The target is a calcineurin-like phosphoesterase domain-containing protein from a Chloroflexota bacterium.

Target sequence: MHKTLVVGDIHGCYAEFQDLLDRAALGAGDRIVAVGDIVDRGPESPRVLEFFRERPNAATIMGNHERKHVRAFRGAIPPAPSQVIARAQIGDIDYPGAVEWMAGLPRALDLPDALIVHGFWEPGVALEDQRDVVLIGTMTGETYIEDNYPRPWWANYDGDKPLIVGHHNYTKTDAPLIYADRVYGIDTGCVYGGALTGLILPDFRIVSVPSRGDHWAALKAQSIRSGLIDPE

Starting nanobody, numbered sequentially rather than by an antibody scheme: QVQLQESGGGLVQAGGSLRLSCAASAAIFSTTGVGWYRQAPGKERAAAAAAGPGGSPYAADSVKGRFTISRDNAKNTVYLQMNSLKPEDTAVYYCAASVVNGDFFIYWGQGTQVTVSS

Here is the predicted structure of the unmutated complex.
């Protein structure tokens, strides 16, 4: 049986992503799946993007950061500082193609062993009827779930497979959220100095590597000094 | 199911060139990621070159500038052009295609042997 490594929010942390791949010891028939948010805040968004765009054994779903690039490029919102920086890293020649690729990303992956979604889940709603803002985890989607359902939201999950999500570091530690055998929150804050966490299917074995530092703090400070983005 | 068949392998002298082909039994390459993997003697199978649908090609550092992947969607065929071949390029070369359609599948060919003599 082939394995699948599901990876938490990479956010341009290419070095840690390579460390995690080394730790997972995957073979050629194995798959790599990211939970979205593969770009922004980290030092090497273009290299992470290239990895997922180019390799047949790698796929990602859309996270809220990929959605923000699409919306900003199409004029629906102004870009946030993290999008301005990632656009500069990718470069003006390559950026339109990168955005088009991000626009085509699926909102979920329904694998045999697990359902993969970036943000949240609305109970009582079939996958095909879930709201995009809920699945992707926008501020609107998060507010909707919190206003209409008991907290914590993952306790309400009613699907027939385990759910794997990213988006938030729910434990506020380097350890993933594990709610019974039902919900796995595998964002462990890599870009902020935490850890990069993966989950190896079908066994649901946790693998992780430490972050190499608070990448976002460093990159933001550098980008302010260079004049690429404004101070707060 | 979809079948992938590699061809074009063989024996070639160091510094030479070779072109591998990967034919699909169905029209899948216009919407899939495609790649060439290789397994050298005593090593794990590893990616050599790949391209996603509409994306820029990828090549491993060891073959960058020497290997080029291309597609002919009308013939359901993907090619690997290998130039400036070295003995360390000796391996079985495998074609792969991935499909993401609510689920995630990878199709593999049976492999073709490339041997580069010094």
């Amino acid at each position: 049986m082939h394995k699948t490594l599901v990876v938490g929010d990479i956010h341009g942390c290419y070095a840690e992503f390579q460390d995690l791949l080394d730790r997972a010891a995957l073979g050629a028939g194995d798959r790599i799946v990211a939970v979205g948010d593969i770009v922004d805040r980290g030092p090497e968004s273009p290299r992470v993007l290239e990895f997922f765009r180019e390799r047949p054994n790698a796929a990602t779903i859309m996270g809220n950061h990929e959605r923000k690039h699409v919306r900003a490029f199409r004029g629906a919102i102004p870009p946030a500082p993290s999008q301005v920086i990632a656009r500069a890293q990718i470069g003006d020649i390559d950026y339109p193609g990168a955005v088009e690729w991000m626009a085509g990303l699926p909102r979920a992956l329904d694998l045999p062993d697990a359902l993969i979604v970036h943000g949240f889940w609305e109970p009582g709603v079939a996958l095909e009827d879930q709201r995009d803002v809920v699945l992707i985890g926008t501020m609107t989607g998060e507010t909707y779930i919190e206003d209409n359902y008991p907290r914590p939201w993952w306790a309400n999950y009613d699907g027939d497979k385990p759910l794997i999500v990213g988006h938030h570091n729910y434990t506020k530690t380097d350890a993933p959220l594990i709610y019974a055998d039902r919900v796995y929150g595998i964002d462990t804050g890599c870009v902020y100095g935490g850890a990069l966490t993966g989950l190896i299917l079908p066994d649901f074995r946790i693998v992780s590597v430490p972050s190499r530092g608070d990448h976002w703090a460093a990159l933001k400070a550098q980008s302010i000094r260079s004049g690429l983005i404004d101070p707060e | 199911q979809v079948q992938l068949q590699e061809s074009g392998g063989g024996l070639v002298q160091a510094g030479g060139s070779l072109r591998l082909s990967c034919a699909a039994s169905a029209a899948i390459f216009s919407t899939t990621g495609v790649g060439w993997y290789r397994q050298a003697p005593g090593k794990e199978r590893a990616a050599a070159a790949a391209a996603g649908p509409g994306g820029s090609p990828y090549a491993a550092d060891s073959v960058k500038g020497r290997f080029t992947i291309s597609r002919d969607n009308a013939k359901n065929t993907v090619y690997l052009q290998m130039n400036s071949l070295k003995p360390e390029d000796t391996a079985v070369y495998y074609c792969a295609a991935s499909v993401v359609n609510g689920d995630f599948f990878i199709y593999w060919g049976q492999g073709t042997q490339v041997t580069v003599s010094s």

All structures and effects described here are computed predictions, and none has been confirmed by experiment.

The first candidate carries G33N in CDR1, and its predicted grip on the target is far tighter than that of the starting design. The binder's Gly33 only grazes target Pro56. Asn33 hydrogen-bonds to the backbone of target Phe52 and Arg55 and rests against Glu54, Arg55 and Pro56. A short amide probably suits the exposed backbone where this target helix ends. The candidate becomes the baseline.

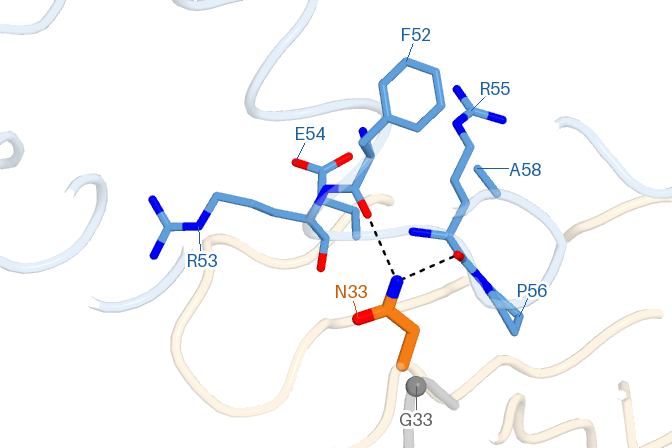
G33N beside target Phe52 to Pro56, with the old side chain in gray, the new one in orange and target residues in blue. Throughout, dashed lines are the polar contacts of just the one model drawn; only those that persist from model to model count as bonds in the text.

With Y58W in CDR2 and I106L in CDR3, predicted binding is better than that of the baseline. Trp58 keeps the tyrosine's contacts with target Glu54 and Arg55, and its larger ring also reaches Glu50. Leu106 stays against target Asn57 but trades Arg31 for Gly29 and Pro56. Broader packing may explain the gain, although neither replacement is tested alone. Both enter the baseline.

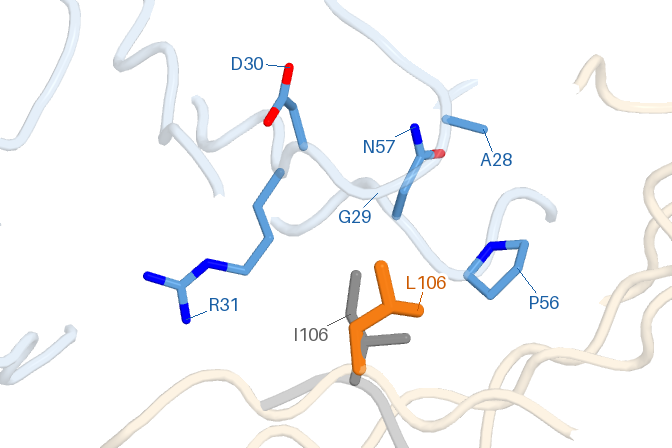
I106L with target Gly29, Arg31, Pro56 and Asn57.

Together, V34R and S56H in the binder leave predicted binding essentially as it is. Arg34, like the valine, makes only glancing contact with target Glu54 and Pro56. His56 keeps the serine's hydrogen bond to target Glu54, which comes from the binder's backbone and so need not depend on the side chain. Neither replacement adds a contact of its own, and neither is kept.

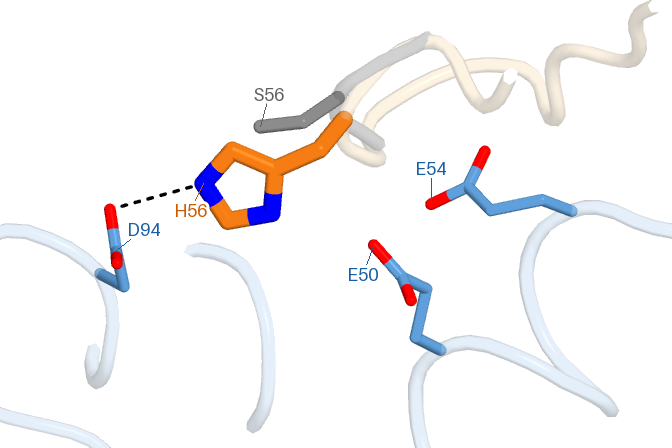
S56H with target Glu50, Glu54 and Asp94.

The pairing of N33W and V100I is likely to bind far worse than the baseline. The model cannot place this candidate reliably on the target. In the baseline, binder Asn33 bonds to the backbone of target Phe52, Arg53 and Arg55, whereas Val100 merely brushes Ala59, Pro106 and Leu109. Exchanging a well-anchored amide for a bulky ring is the more plausible cause, but the two effects are not separated. Both replacements are dropped.

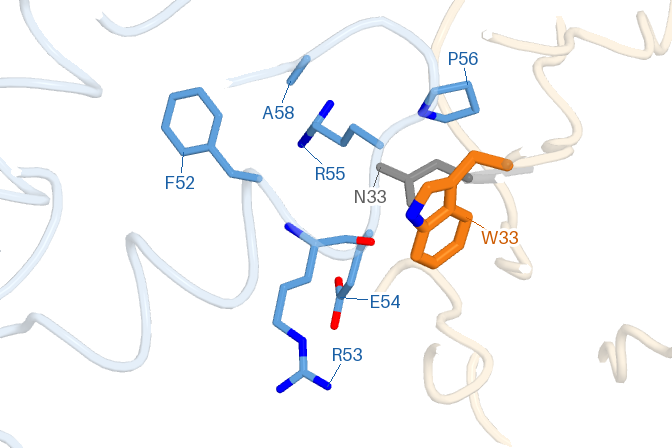
N33W with target Phe52, Arg53, Glu54, Arg55 and Pro56.

The candidate with G52Y and D103E is expected to bind far less avidly than the baseline. No dependable pose emerges, so its contacts are unknown. Binder Gly52 approaches closely enough to bond to target Glu54 through its backbone, which may leave no room for tyrosine. Binder Asp103 forms a salt bridge with target Arg31 and touches Leu111, and glutamate keeps the charge but lengthens the reach. Either replacement could be responsible, and the baseline stands.

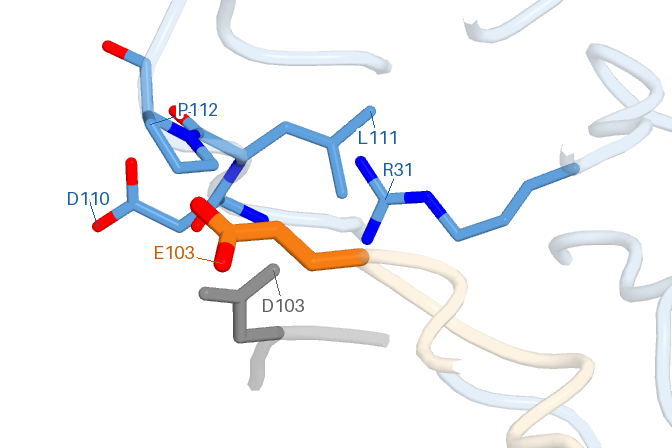
D103E, overlaid on the baseline pose, with target Arg31, Asp110, Leu111 and Pro112.

Carrying F104Y in CDR3, the modelled complex appears about as stable as the baseline. Binder Phe104 lies against target Arg31, Val33, Asn57, Ala58 and Ala59. Tyrosine retains most of this packing and adds hydrogen bonds to the backbone of target Pro56, Asn57 and Ala58. However, binder Ser98 loses its own bond to Pro56, and several nearby contacts shift. The gains and losses may cancel, and phenylalanine stays.

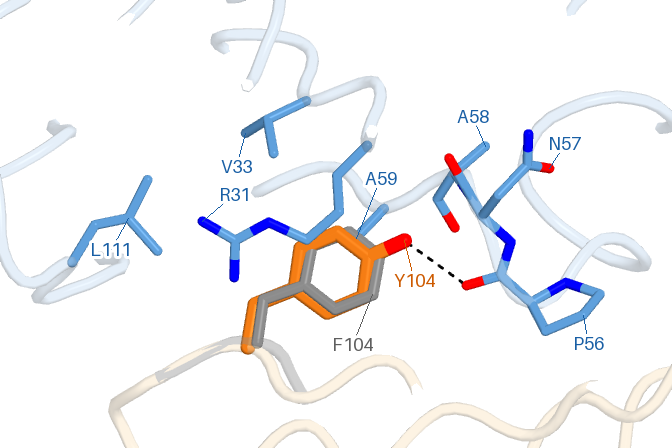
F104Y with target Arg31, Val33 and Pro56 to Ala59.

With A50K and F104W, the predicted grip is far looser than before. The candidate has no trustworthy placement on the target. Binder Ala50 sits against target Glu54 and Arg55, so a lysine could be crowded there or repelled by the arginine. Tryptophan may also be too large for a site that accepts phenylalanine and tyrosine. The pair does not distinguish these explanations and is set aside.

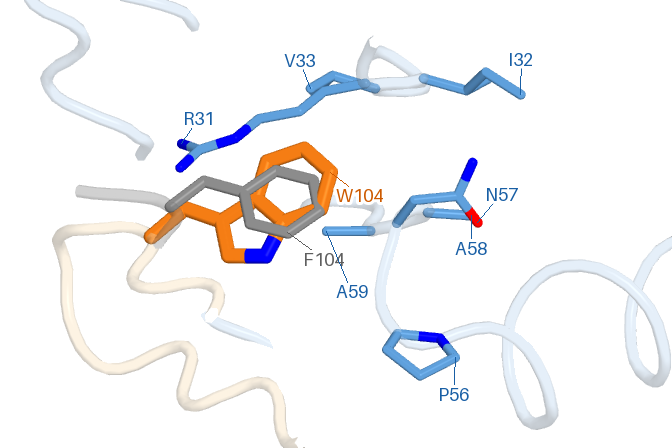
F104W with target Arg31, Val33, Asn57, Ala58 and Ala59.

After S98H alone, predicted binding is far worse than that of the baseline. Binder Ser98 lies against target Pro56 and hydrogen-bonds to its backbone, but with histidine the model settles on no reliable arrangement. The ring is probably too large for so close an approach. Serine is retained.

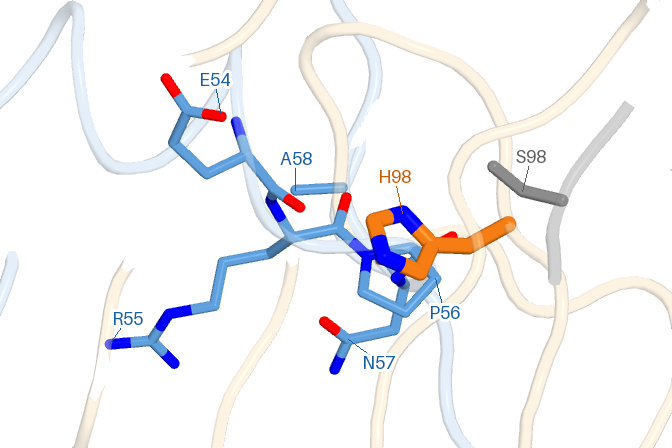
S98H, overlaid on the baseline pose, with target Arg55, Pro56 and Asn57.

F104Q in the binder greatly weakens predicted binding. The position of the nanobody again becomes uncertain. A flexible, polar glutamine presumably cannot replace the flat ring that covers target Val33, Ala58 and Ala59. Because tyrosine is tolerated, the requirement seems to be a suitably sized aromatic ring rather than an absence of polar atoms. The replacement is discarded.

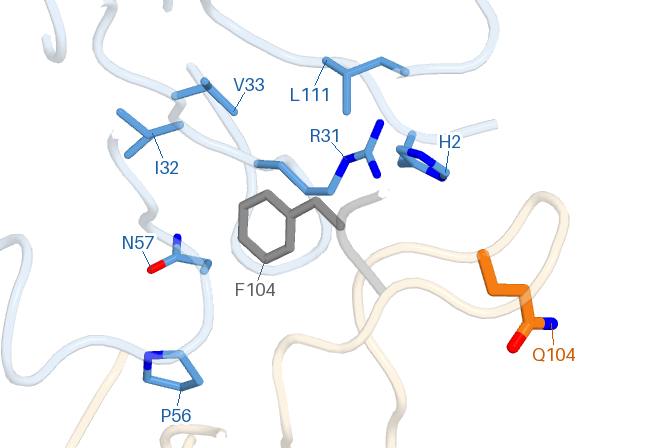
F104Q, overlaid on the baseline pose, with target Arg31, Val33, Pro56 and Asn57.

Combining P57G in CDR2 with V100L in CDR3 is likely to give better binding than the baseline. Binder Pro57 has no consistent contact, whereas Gly57 bonds through its backbone to target Glu54. Glycine offers an amide hydrogen and a flexibility that proline lacks. Leu100 rests on target Ala59, which valine hardly reaches. The candidate gives up the bond from binder Tyr37 to target Asn57 and the contact of binder Trp108 with target Gly29. The gain cannot be divided between the replacements, and both join the baseline.

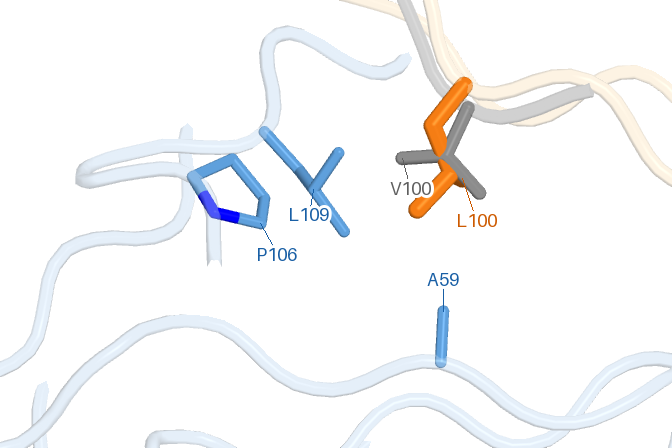
V100L with target Ala59, Pro106 and Leu109.

The candidate with N33V and G102R is predicted to bind far less avidly than the baseline. Val33 still touches target Glu54, Arg55 and Pro56, but cannot make the asparagine's side-chain hydrogen bonds. Binder Ala51 and Gly57 also lose their bonds to Glu54. Arg102 keeps the glycine's backbone pairing with target Asp110 and adds a salt bridge to it. The lost hydrogen bonds probably outweigh that addition, although neither replacement is isolated. Neither is adopted.

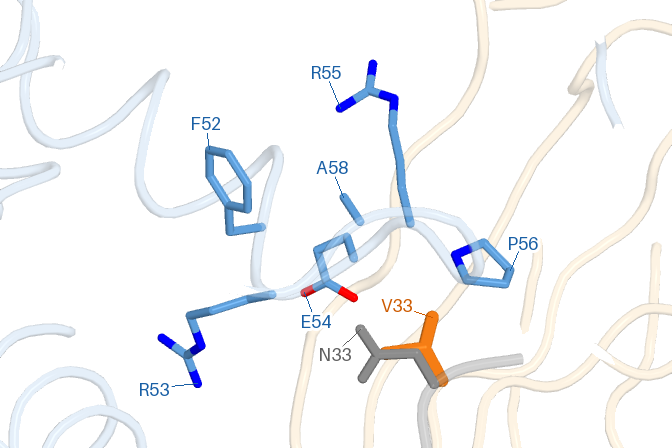
N33V with target Phe52, Arg53, Glu54, Arg55 and Pro56.

Carrying G35L in CDR1, the computed complex appears far less stable than the baseline. Binder Gly35 only skims target Pro56, yet leucine leaves the model without a credible pose. The light contact may reflect a gap too narrow for a large side chain. Glycine remains.

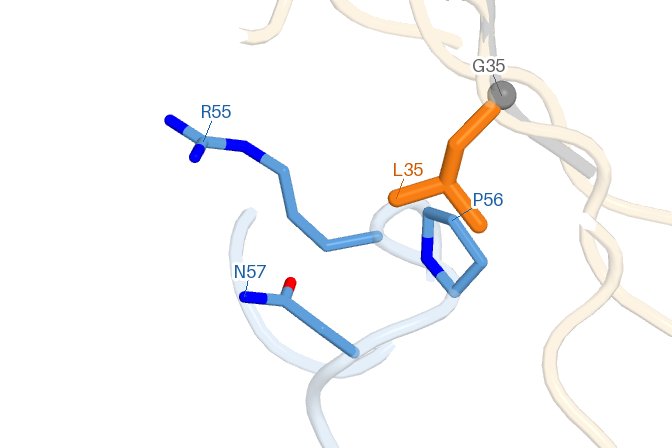
G35L, overlaid on the baseline pose, with target Arg55, Pro56 and Asn57.

The predicted grip of the G57T candidate is looser than before. Thr57 scarcely meets target Glu50 and Glu54, and the backbone bonds from binder positions 51, 52 and 57 to Glu54 disappear, despite new contacts from binder Ala50 and Ser56. Threonine has an amide hydrogen too, so glycine's advantage probably involves a loop shape that threonine and proline both disfavor. The baseline is unchanged.

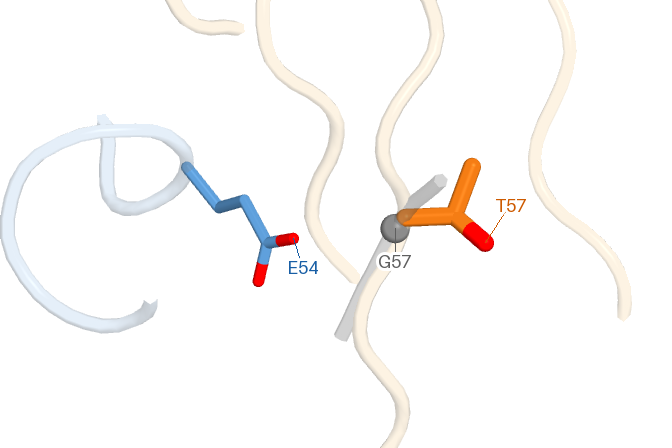
G57T with target Glu54.

With A96Y, predicted binding is worse than that of the baseline. Binder Ala96 makes minimal contact with target Pro56, whereas Tyr96 presses against it and bonds to the backbone of target Glu54. The nanobody shifts, however, and its Asn33 loses the bonds to target Phe52 and Arg53 along with its packing on Glu54. The larger ring seems to gain contacts by displacing more valuable ones, and it is not kept.

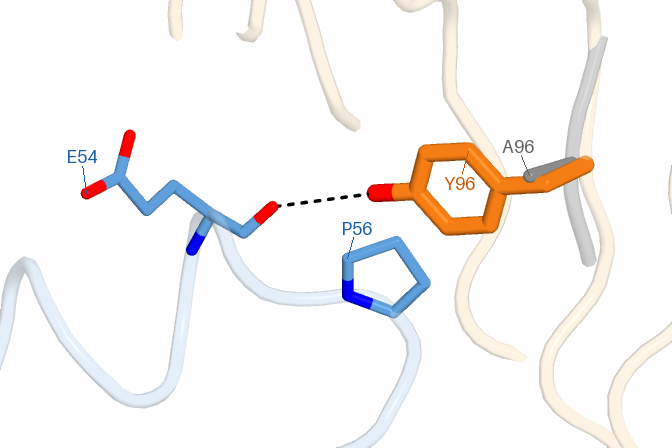
A96Y with target Glu54 and Pro56, with the previous binder overlaid on the new pose.

The best design carries G33N, Y58W, I106L, P57G and V100L. It has a confidently modelled interface and is predicted to bind far better than the starting nanobody.

Final sequence: QVQLQESGGGLVQAGGSLRLSCAASAAIFSTTNVGWYRQAPGKERAAAAAAGPGGSGWAADSVKGRFTISRDNAKNTVYLQMNSLKPEDTAVYYCAASVLNGDFFLYWGQGTQVTVSS

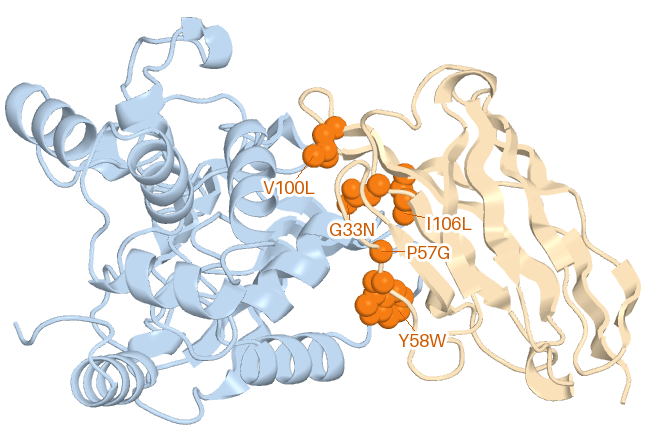
The final complex, with the target in pale blue, the binder in pale orange and side chains that differ from the start as orange spheres.

Against this target, the predictions favor a binder that fits closely around the helix end and loop from Phe52 to Asn57. They favor asparagine at binder position 33 to engage the exposed backbone, and a CDR2 whose own backbone can bond to target Glu54, with glycine at binder position 57. On the neighboring strands, they favor phenylalanine or tyrosine at binder position 104 over target Val33, Ala58 and Ala59. Binder Trp58, Leu100 and Leu106 supply surrounding packing, although each is supported only as part of a pair.

The predictions also favor keeping binder Gly35, Ala96 and Ser98 small where they face target Pro56 and, less certainly, retaining binder Ala50 and Gly52. They disfavor bulk at these positions, glutamine in place of the ring at 104, and new contacts that come at the cost of the hydrogen bonds made by Asn33 and CDR2.